An aspartate closes the target chain, placing a negative charge just beyond a short helix rich in leucine and phenylalanine. The target is an ATPase from Pseudomonadota, possibly a single domain of it, and the site takes in this helix along with several strands and loops. Everything said here about structures and binding comes from computational prediction, not from measurement.

Target sequence: MEDESWNIYYYRDKDQVEVDFILENHSRKIIGIEVKASQTVFNQDFRGLRKLATLADKNWISGIVLYSGDKCLSFGDNLWAIPLSFLD

Starting binder sequence: MSRRDRREFLFNAVRAFVLALSLRSQGESEETIQRRVARALDKVMEYAPGLSPDEVLRELERVLERFKELFPGIDAEFVKRILRRAFERIRRR

Predicted structure:
């Protein structure tokens, strides 16, 4: 069982990368997260996460859009849309 | 609560949690953090018109535990403390 802590960063308006926050562990591994009120997601909604993944390179784990839809969807490349309703 | 209100409630709840954690990462004092979070909670309460402040706080703490299940590394105890302080500020307004 991993015993690790994650730091969280509010990550807005940093040049060309627009994601809502980042989880980073002691090994410098990165999960990027966007939060949207929309019930639908499209490939363009992952644009910021894809840029972050490129910057993180080998440290990238996954990107997540938390959204208002009903289904957990894979967009490939360790990119996922996960319903905010999972928090209900 | 309508489906739309529930979606907006959850969206604004997550934004409030992230705000608290982000401000701490930036080195802000807990006094500043709870003040900023109290303002964010106005949006949360806007989408919970049938709930008292105590009911909203209980719902937020429940959502926070679920948020921790998705992201186990976050400091949920810190966020919970900030939420409680922010609601005390709201009651005094």
């Amino acid at each position: 069982m991993e015993d690790e802590s994650w730091n969280i960063y509010y990550y807005r308006d940093k040049d060309q990368v627009e994601v809502d926050f980042i989880l980073e562990n002691h090994s410098r591994k990165i999960i990027g997260i966007e939060v949207k009120a929309s019930q639908t997601v499209f490939n363009q909604d992952f644009r910021g996460l894809r840029k972050l993944a490129t910057l993180a390179d080998k440290n990238w784990i996954s990107g997540i859009v938390l959204y208002s839809g009903d289904k957990c969807l894979s967009f490939g490349d360790n990119l996922w849309a996960i319903p905010l309703s999972f928090l209900d | 609560m309508s489906r739309r209100d529930r979606r907006e409630f959850l969206f604004n709840a997550v934004r409030a949690f992230v705000l608290a954690l982000s401000l701490r990462s930036q080195g802000e004092s807990e006094e500043t953090i709870q003040r900023r979070v109290a303002r964010a909670l106005d949006k949360v309460m806007e989408y919970a018109p049938g709930l008292s402040p105590d009911e909203v706080l209980r719902e937020l703490e429940r959502v926070l535990e679920r948020f921790k299940e998705l992201f186990p590394g976050i400091d949920a105890e810190f966020v919970k403390r900030i939420l409680r302080r922010a609601f005390e500020r709201i009651r005094r307004r």

This 93-residue minibinder meets the target through helix 1, helix 3 and the loop that follows. Each step edits the incumbent, the best design so far, and is compared with it. Edited positions always belong to the binder.

## Step 1: V14E/F67Y

V14 in helix 1 rests on target V35 and L84, and F67 in helix 3 lies against target F21 and L87. With V14E/F67Y, predicted binding is greatly reduced. The binder cannot be placed with confidence, so new contacts cannot be assigned. Burying a charge or a hydroxyl among nonpolar groups is a plausible cause, though the two edits cannot be separated.

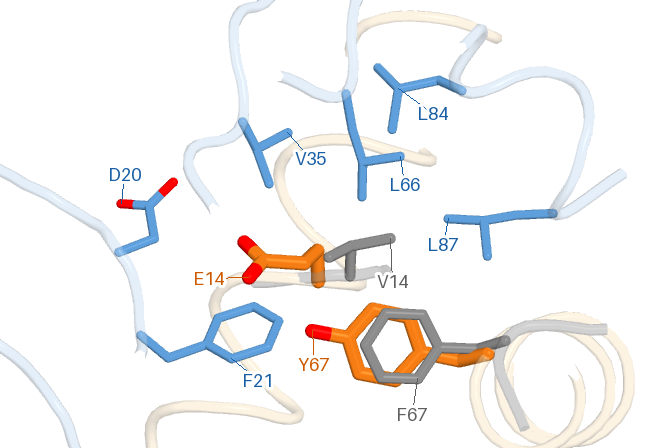
V14E/F67Y near target F21, V35, L84 and L87, with old side chains gray, new ones orange and target residues blue. In every panel, a dashed line is a polar contact in that particular model; the text follows the consensus of the predictions, so the two can differ.

## Step 2: V63A

V63A shortens a helix 3 side chain that sits on target L87. The variant underperforms in silico. Alanine hardly reaches L87, while binder L70 loses L87 and binder F71 loses target L66. The valine probably helps seat this whole stretch.

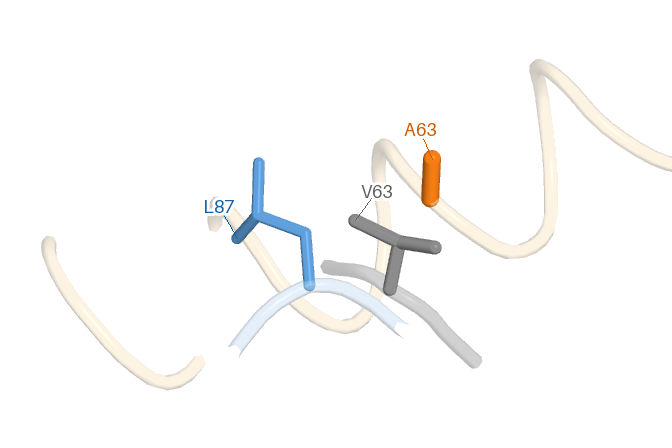
V63A beside target L87.

## Step 3: R7E/F11R

In helix 1, R7 hydrogen-bonds to target Q39 and touches S68, while F11 covers target V35, K36, A37 and L84. After R7E/F11R, predicted binding is essentially unchanged, and the incumbent stays. E7 hydrogen-bonds to S68, and R11 keeps V35 and A37, presumably through its aliphatic stem. Gains and losses elsewhere may roughly cancel.

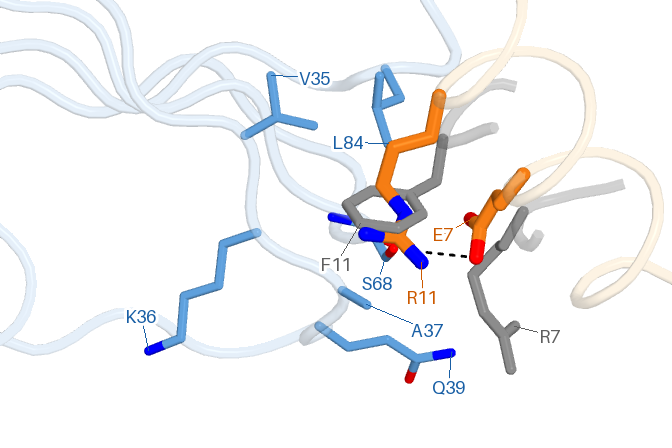
R7E/F11R with target V35, K36, A37, Q39, S68 and L84.

## Step 4: F11Y

F11Y adds a hydroxyl to the ring lying over target V35, K36, A37 and L84. The edit is computed to be favorable and is carried forward. Tyrosine keeps the same partners, and binder R15 now leans on V35. No hydrogen bond appears for the hydroxyl, so the gain may reflect a subtle improvement in fit.

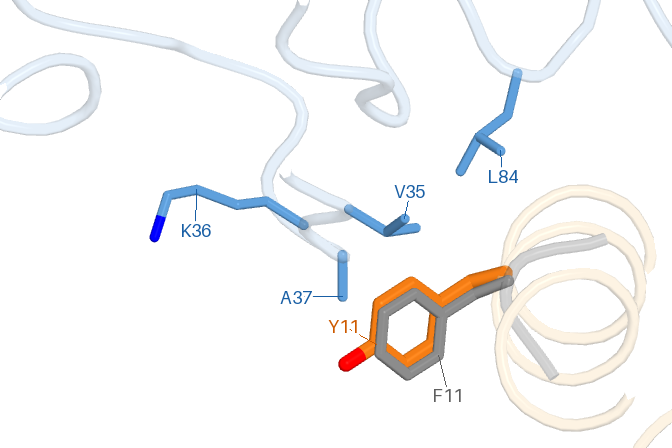
F11Y over target V35, K36, A37 and L84.

## Step 5: Y11R

Y11R replaces the ring on that same patch with a flexible, charged chain. The design ranks lower. Arginine reaches target V35, A37 and L84 but not K36. Binder V14 loses V35 and L84, and binder R15 loses V35, which suggests that tyrosine supports its neighbors' packing better. Unlike step 3, this comparison is against tyrosine and leaves R7 intact.

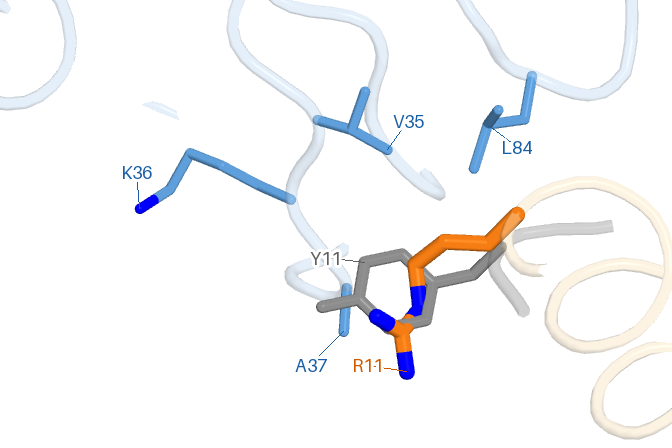
Y11R with target V35, K36, A37 and L84.

## Step 6: R7P/R66K

R7 engages target Q39 and S68, and R66 in helix 3 lies on target L87 while hydrogen-bonding to the backbone of F86 and D88. R7P/R66K is computed to be unfavorable. Proline only grazes S68 and L84, lysine touches L87 and D88 without the hydrogen bonds, and binder Y11 and V14 slip off L84. Proline may distort helix 1, but neither edit is tested alone.

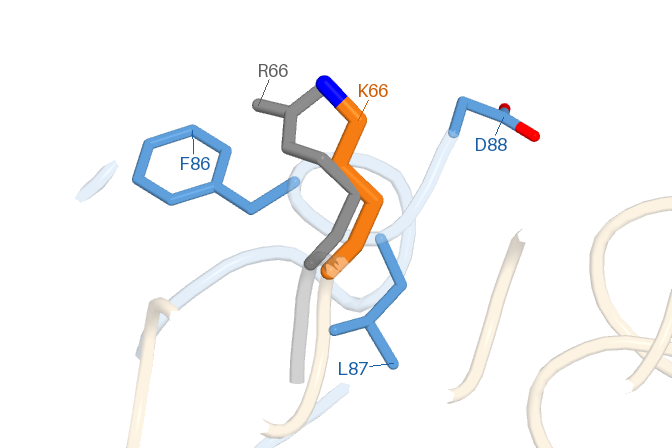
R66K beside target F86, L87 and D88.

## Step 7: F71V

F71V shrinks a loop residue that spans target L23, I33, I64 and L66. Predicted binding is reduced. Valine retains L23 and I33 but falls short of the others, and binder L21 loses target I8. This broad hydrophobic strand surface seems to need a larger side chain.

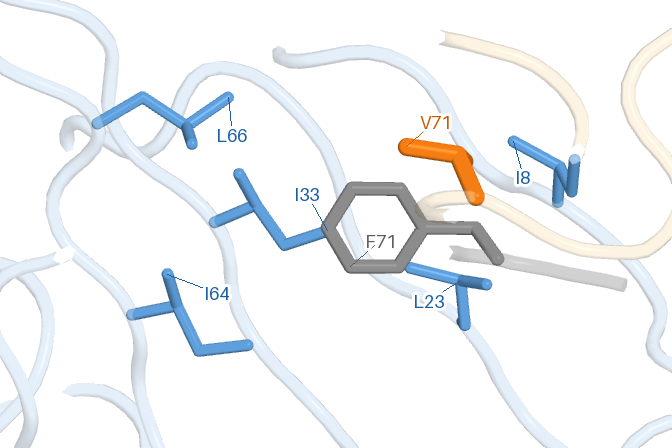
F71V among target I8, L23, I33, I64 and L66.

## Step 8: Y11N

Y11N puts a small amide in place of the ring covering target V35, K36, A37 and L84. The variant ranks far lower. N11 hydrogen-bonds to the K36 backbone and touches A37, but leaves V35 and L84, and binder V14 also loses L84. In this design, the new polar contact apparently cannot repay the lost packing.

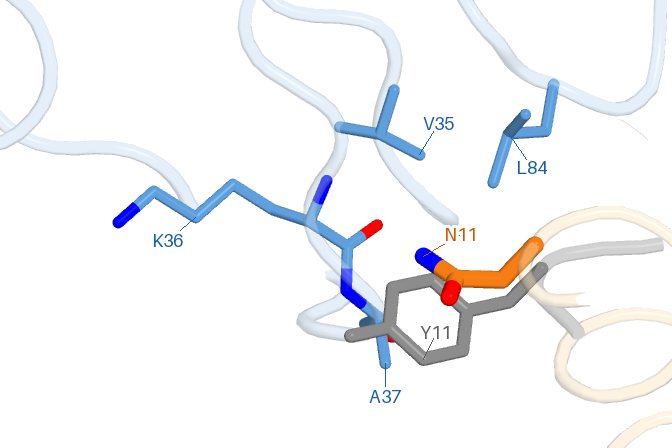
Y11N with target V35, K36, A37 and L84.

## Step 9: E8M/V18L

In helix 1, E8 has no consistent partner and V18 touches target F21. E8M/V18L outperforms the incumbent in silico and replaces it. M8 settles on target A37, and L18 bridges target I8 and F21. Binder S22 also reaches I8, and binder G73 forms a backbone hydrogen bond with target W6. Both edits extend nonpolar contact, so either could account for the gain.

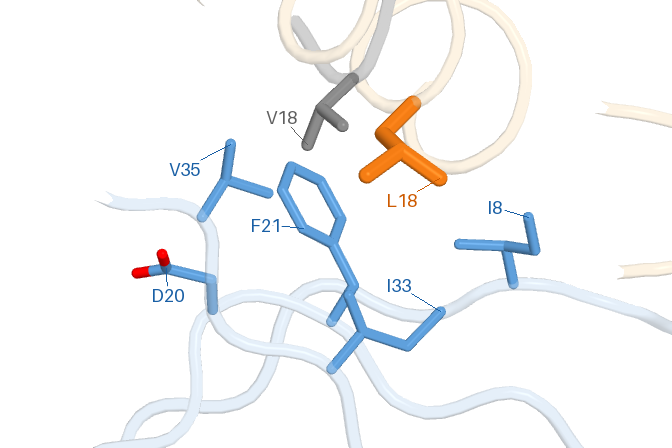
V18L near target I8, D20, F21, I33 and V35.

## Step 10: L10R

L10R introduces a charge where helix 1 rests on target L84. Predicted binding is sharply reduced. R10 still touches L84, adds S85 and forms a salt bridge with D88, but binder R6 stops packing against D88 and binder L18 loses target I8. The arginine may crowd R6 and bring charge too near a hydrophobic surface. A new salt bridge does not guarantee a better interface.

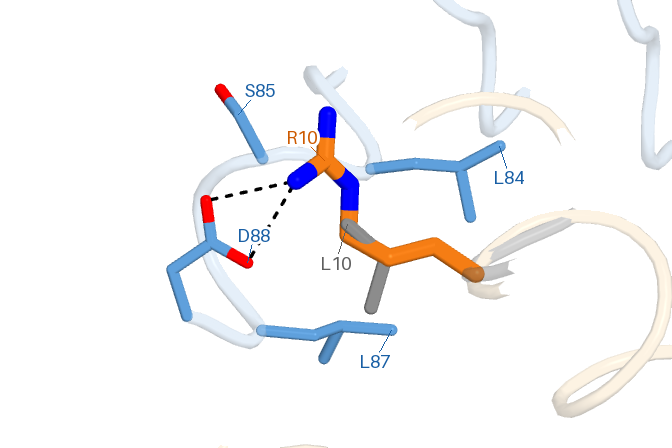
L10R with target L84, S85, L87 and D88.

## Step 11: R7I/Y11W

R7 lies against target Q39 and S68, and Y11 against target V35, K36, A37 and L84. R7I/Y11W underperforms by a wide margin in silico. I7 keeps only S68, while W11 retains the tyrosine's partners and hydrogen-bonds to the V35 backbone. Binder M8, V14 and R15 lose A37, L84 and V35, respectively. The bulky indole may displace its neighbors, although losing R7 could also matter.

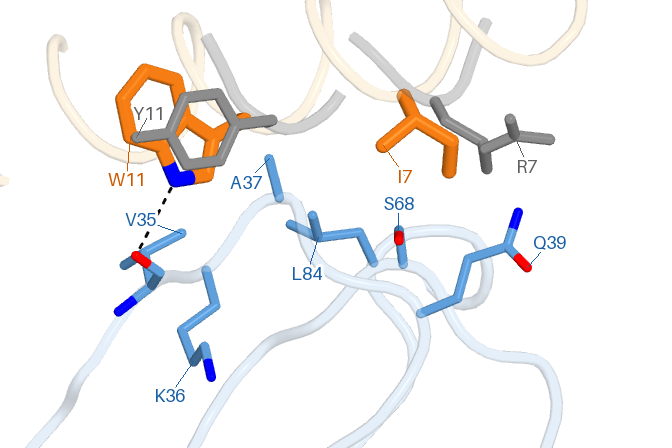
R7I/Y11W with target V35, K36, A37, Q39, S68 and L84.

## Step 12: L19G/S22A

Farther along helix 1, L19 only brushes target F21, whereas S22 sits against target I8, Y9, Y10 and F21. L19G/S22A ranks far higher and becomes the incumbent. A22 keeps the serine's partners, and G19 makes only glancing contact. Binder L23 now meets target Y10, and binder Q26 hydrogen-bonds to target R12. Removing bulk and a partly buried hydroxyl may let the helix settle closer, but the credit belongs to the pair.

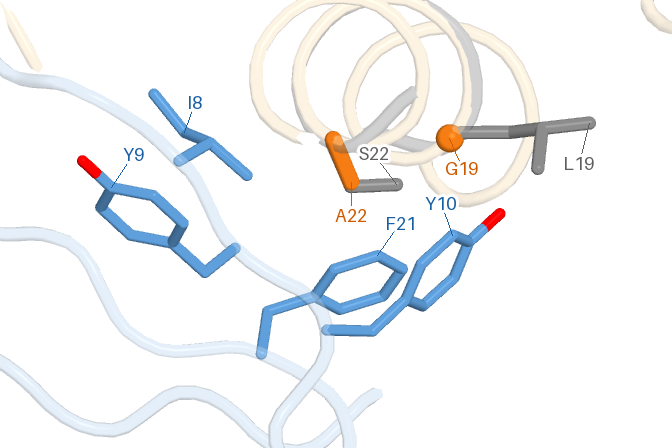
L19G/S22A against target I8, Y9, Y10 and F21.

## Step 13: L10D/L18E

L10D/L18E replaces the leucine on target L84 and the leucine on target I8 and F21. The pair is computed to be strongly unfavorable. D10 lies near target D88, and E18 near target D20. Each edit trades hydrophobic packing for an encounter between negative charges, a likely reason for the decline.

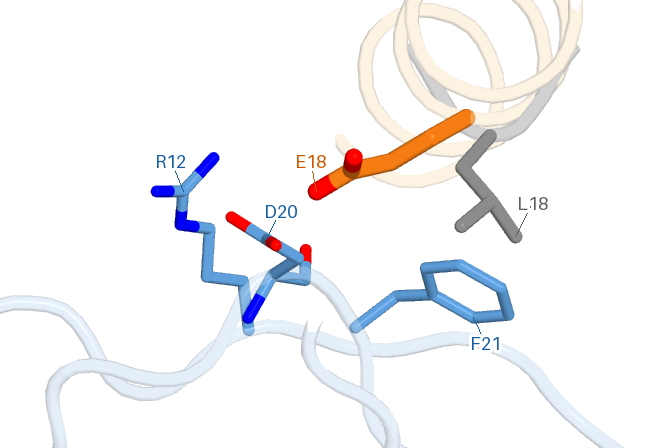
L18E near target R12, D20 and F21, with the old binder superimposed on the new pose.

## Step 14: Q26R/R62A

Q26 in helix 1 hydrogen-bonds to target R12, while R62 in helix 3 by now only skims target L87 and D88. Q26R/R62A ranks about level with the incumbent and is not kept. R26 lies on target Y10, close to the like charge of R12, and A62 has no steady partner. Both positions appear peripheral.

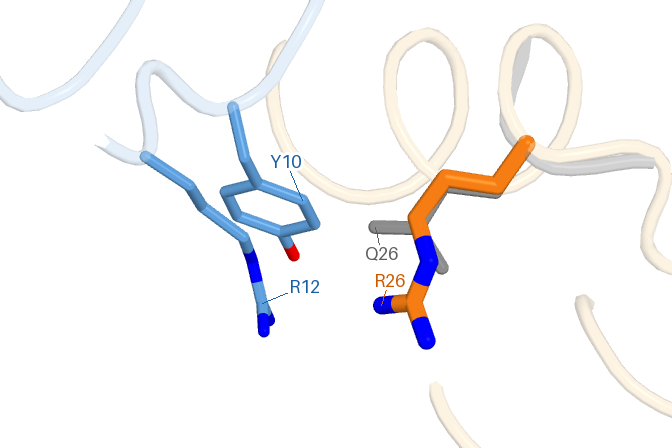
Q26R beside target Y10 and R12.

## Step 15: L10M/Q26R

L10M/Q26R alters the leucine on target L84 and the glutamine bonded to target R12. Predicted binding is about the same, so the incumbent stands. M10 reaches L84, L87 and D88, binder V63 loses L87, and R26 again rests on target Y10. Methionine probably suits position 10 because, unlike arginine or aspartate, it preserves the nonpolar character.

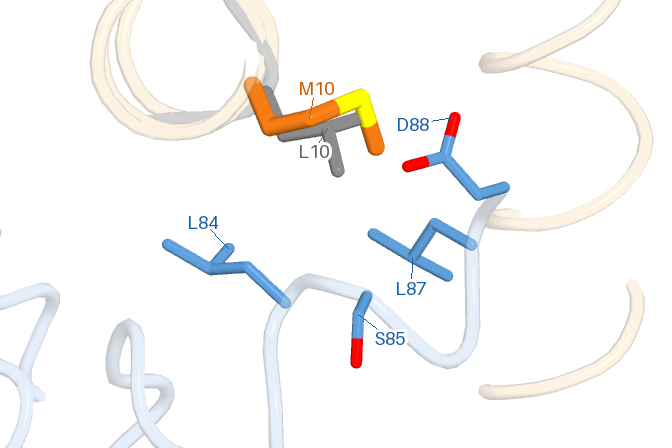
L10M with target L84, S85, L87 and D88.

## Step 16: L18F/R66D

L18 bridges target I8 and F21, and R66 touches target L87 and bonds to the backbone of F86 and D88. L18F/R66D is computed to be roughly neutral and is set aside. F18 adds target I33, while D66 keeps L87 without the hydrogen bonds. Either both edits are tolerated or extra packing offsets the lost bonds.

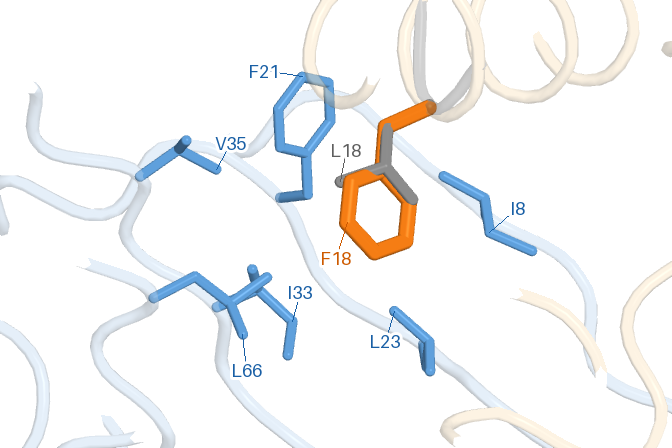
L18F among target I8, F21, L23, I33, V35 and L66.

## Step 17: I74L

I74L reshapes a loop residue in faint contact with target W6 and I8. Predicted binding is effectively unchanged, and the edit is not adopted. L74 rests on target I8 and L23, but binder L18 loses I8 and binder Q26 loses its bond to target R12. Contact seems to be redistributed with no net benefit.

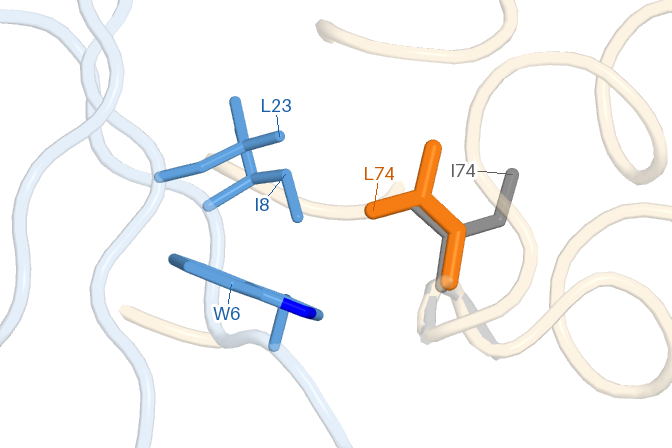
I74L near target W6, I8 and L23.

## Step 18: R62N/R66I

R62N/R66I removes the arginine skimming target L87 and D88 and the arginine bonded to the backbone of target F86 and D88. The variant performs comparably in silico, leaving the incumbent in place. N62 makes no lasting contact, and I66 simply lies on L87. Together with step 16, this suggests that R66's hydrogen bonds are dispensable in this design.

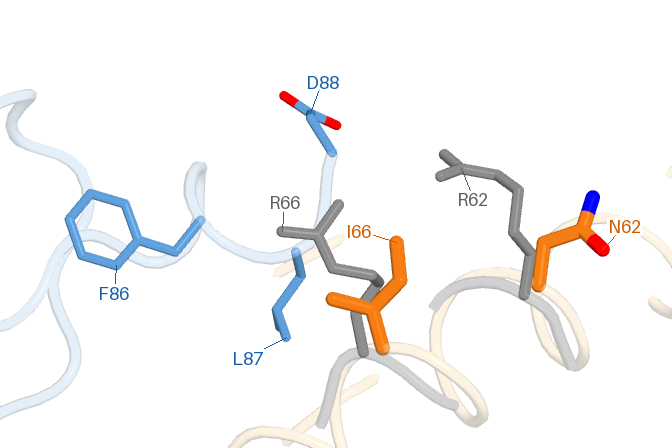
R62N/R66I beside target F86, L87 and D88.

## Step 19: Y11N

Y11N again removes the ring from target V35, K36, A37 and L84, now in a binder carrying E8M/V18L/L19G/S22A. Predicted binding is about unchanged, and tyrosine is retained. As in step 8, N11 bonds to the K36 backbone and touches A37, but this time binder V14 does not lose L84. The intervening edits may steady the helix enough to make the ring less important. An edit's effect depends on the sequence around it.

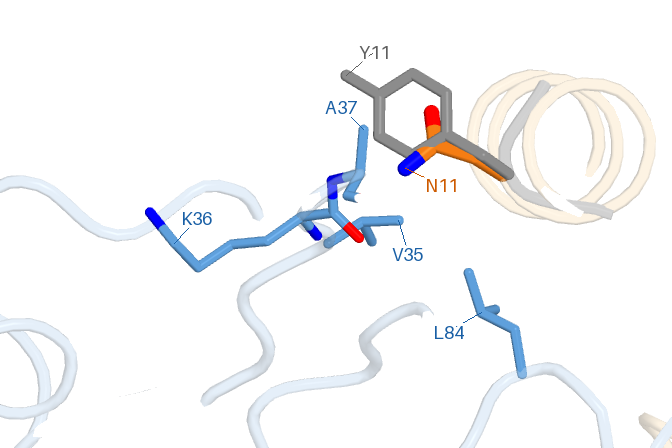
Y11N near target V35, K36, A37 and L84.

## The resulting design

The best design is the incumbent from step 12, carrying E8M/F11Y/V18L/L19G/S22A. It ranks far higher than the starting binder, and its interface is predicted with confidence.

Final binder sequence: MSRRDRRMFLYNAVRAFLGALALRSQGESEETIQRRVARALDKVMEYAPGLSPDEVLRELERVLERFKELFPGIDAEFVKRILRRAFERIRRR

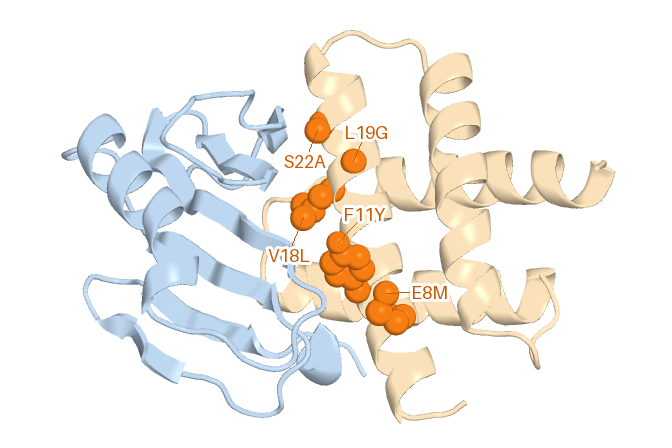
The final complex, with the target pale blue, the binder pale orange and the side chains that differ from the start as orange spheres.

## What the target wants

The predictions favor a continuous nonpolar face on helix 1. Binder position 10 suits leucine or methionine against target L84, and V14 covers target V35 and L84. Position 18 suits leucine, or possibly phenylalanine, against target I8 and F21. Tyrosine is the preferred residue at 11, over target V35, K36, A37 and L84, although asparagine is tolerated once the other retained edits are present. Methionine at 8, reaching target A37, is favored in combination with L18, and small residues at 19 and 22 are favored as a pair where the helix crosses target I8, Y9, Y10 and F21.

On helix 3 and its loop, the predictions favor hydrophobic cover for target L87 from V63, F67 and L70, and a large ring at 71 over target L23, I33 and I64. Polar positions 26, 62 and 66 appear more forgiving.

The predictions disfavor shrinking 63 or 71 and placing arginine at 10, even with a salt bridge on offer. Paired edits also counsel against charge at 14, acids facing target D20 and D88 from positions 18 and 10, proline at 7, and tryptophan at 11 alongside isoleucine at 7. Across the site, close nonpolar fit appears to count for more than an added polar bond.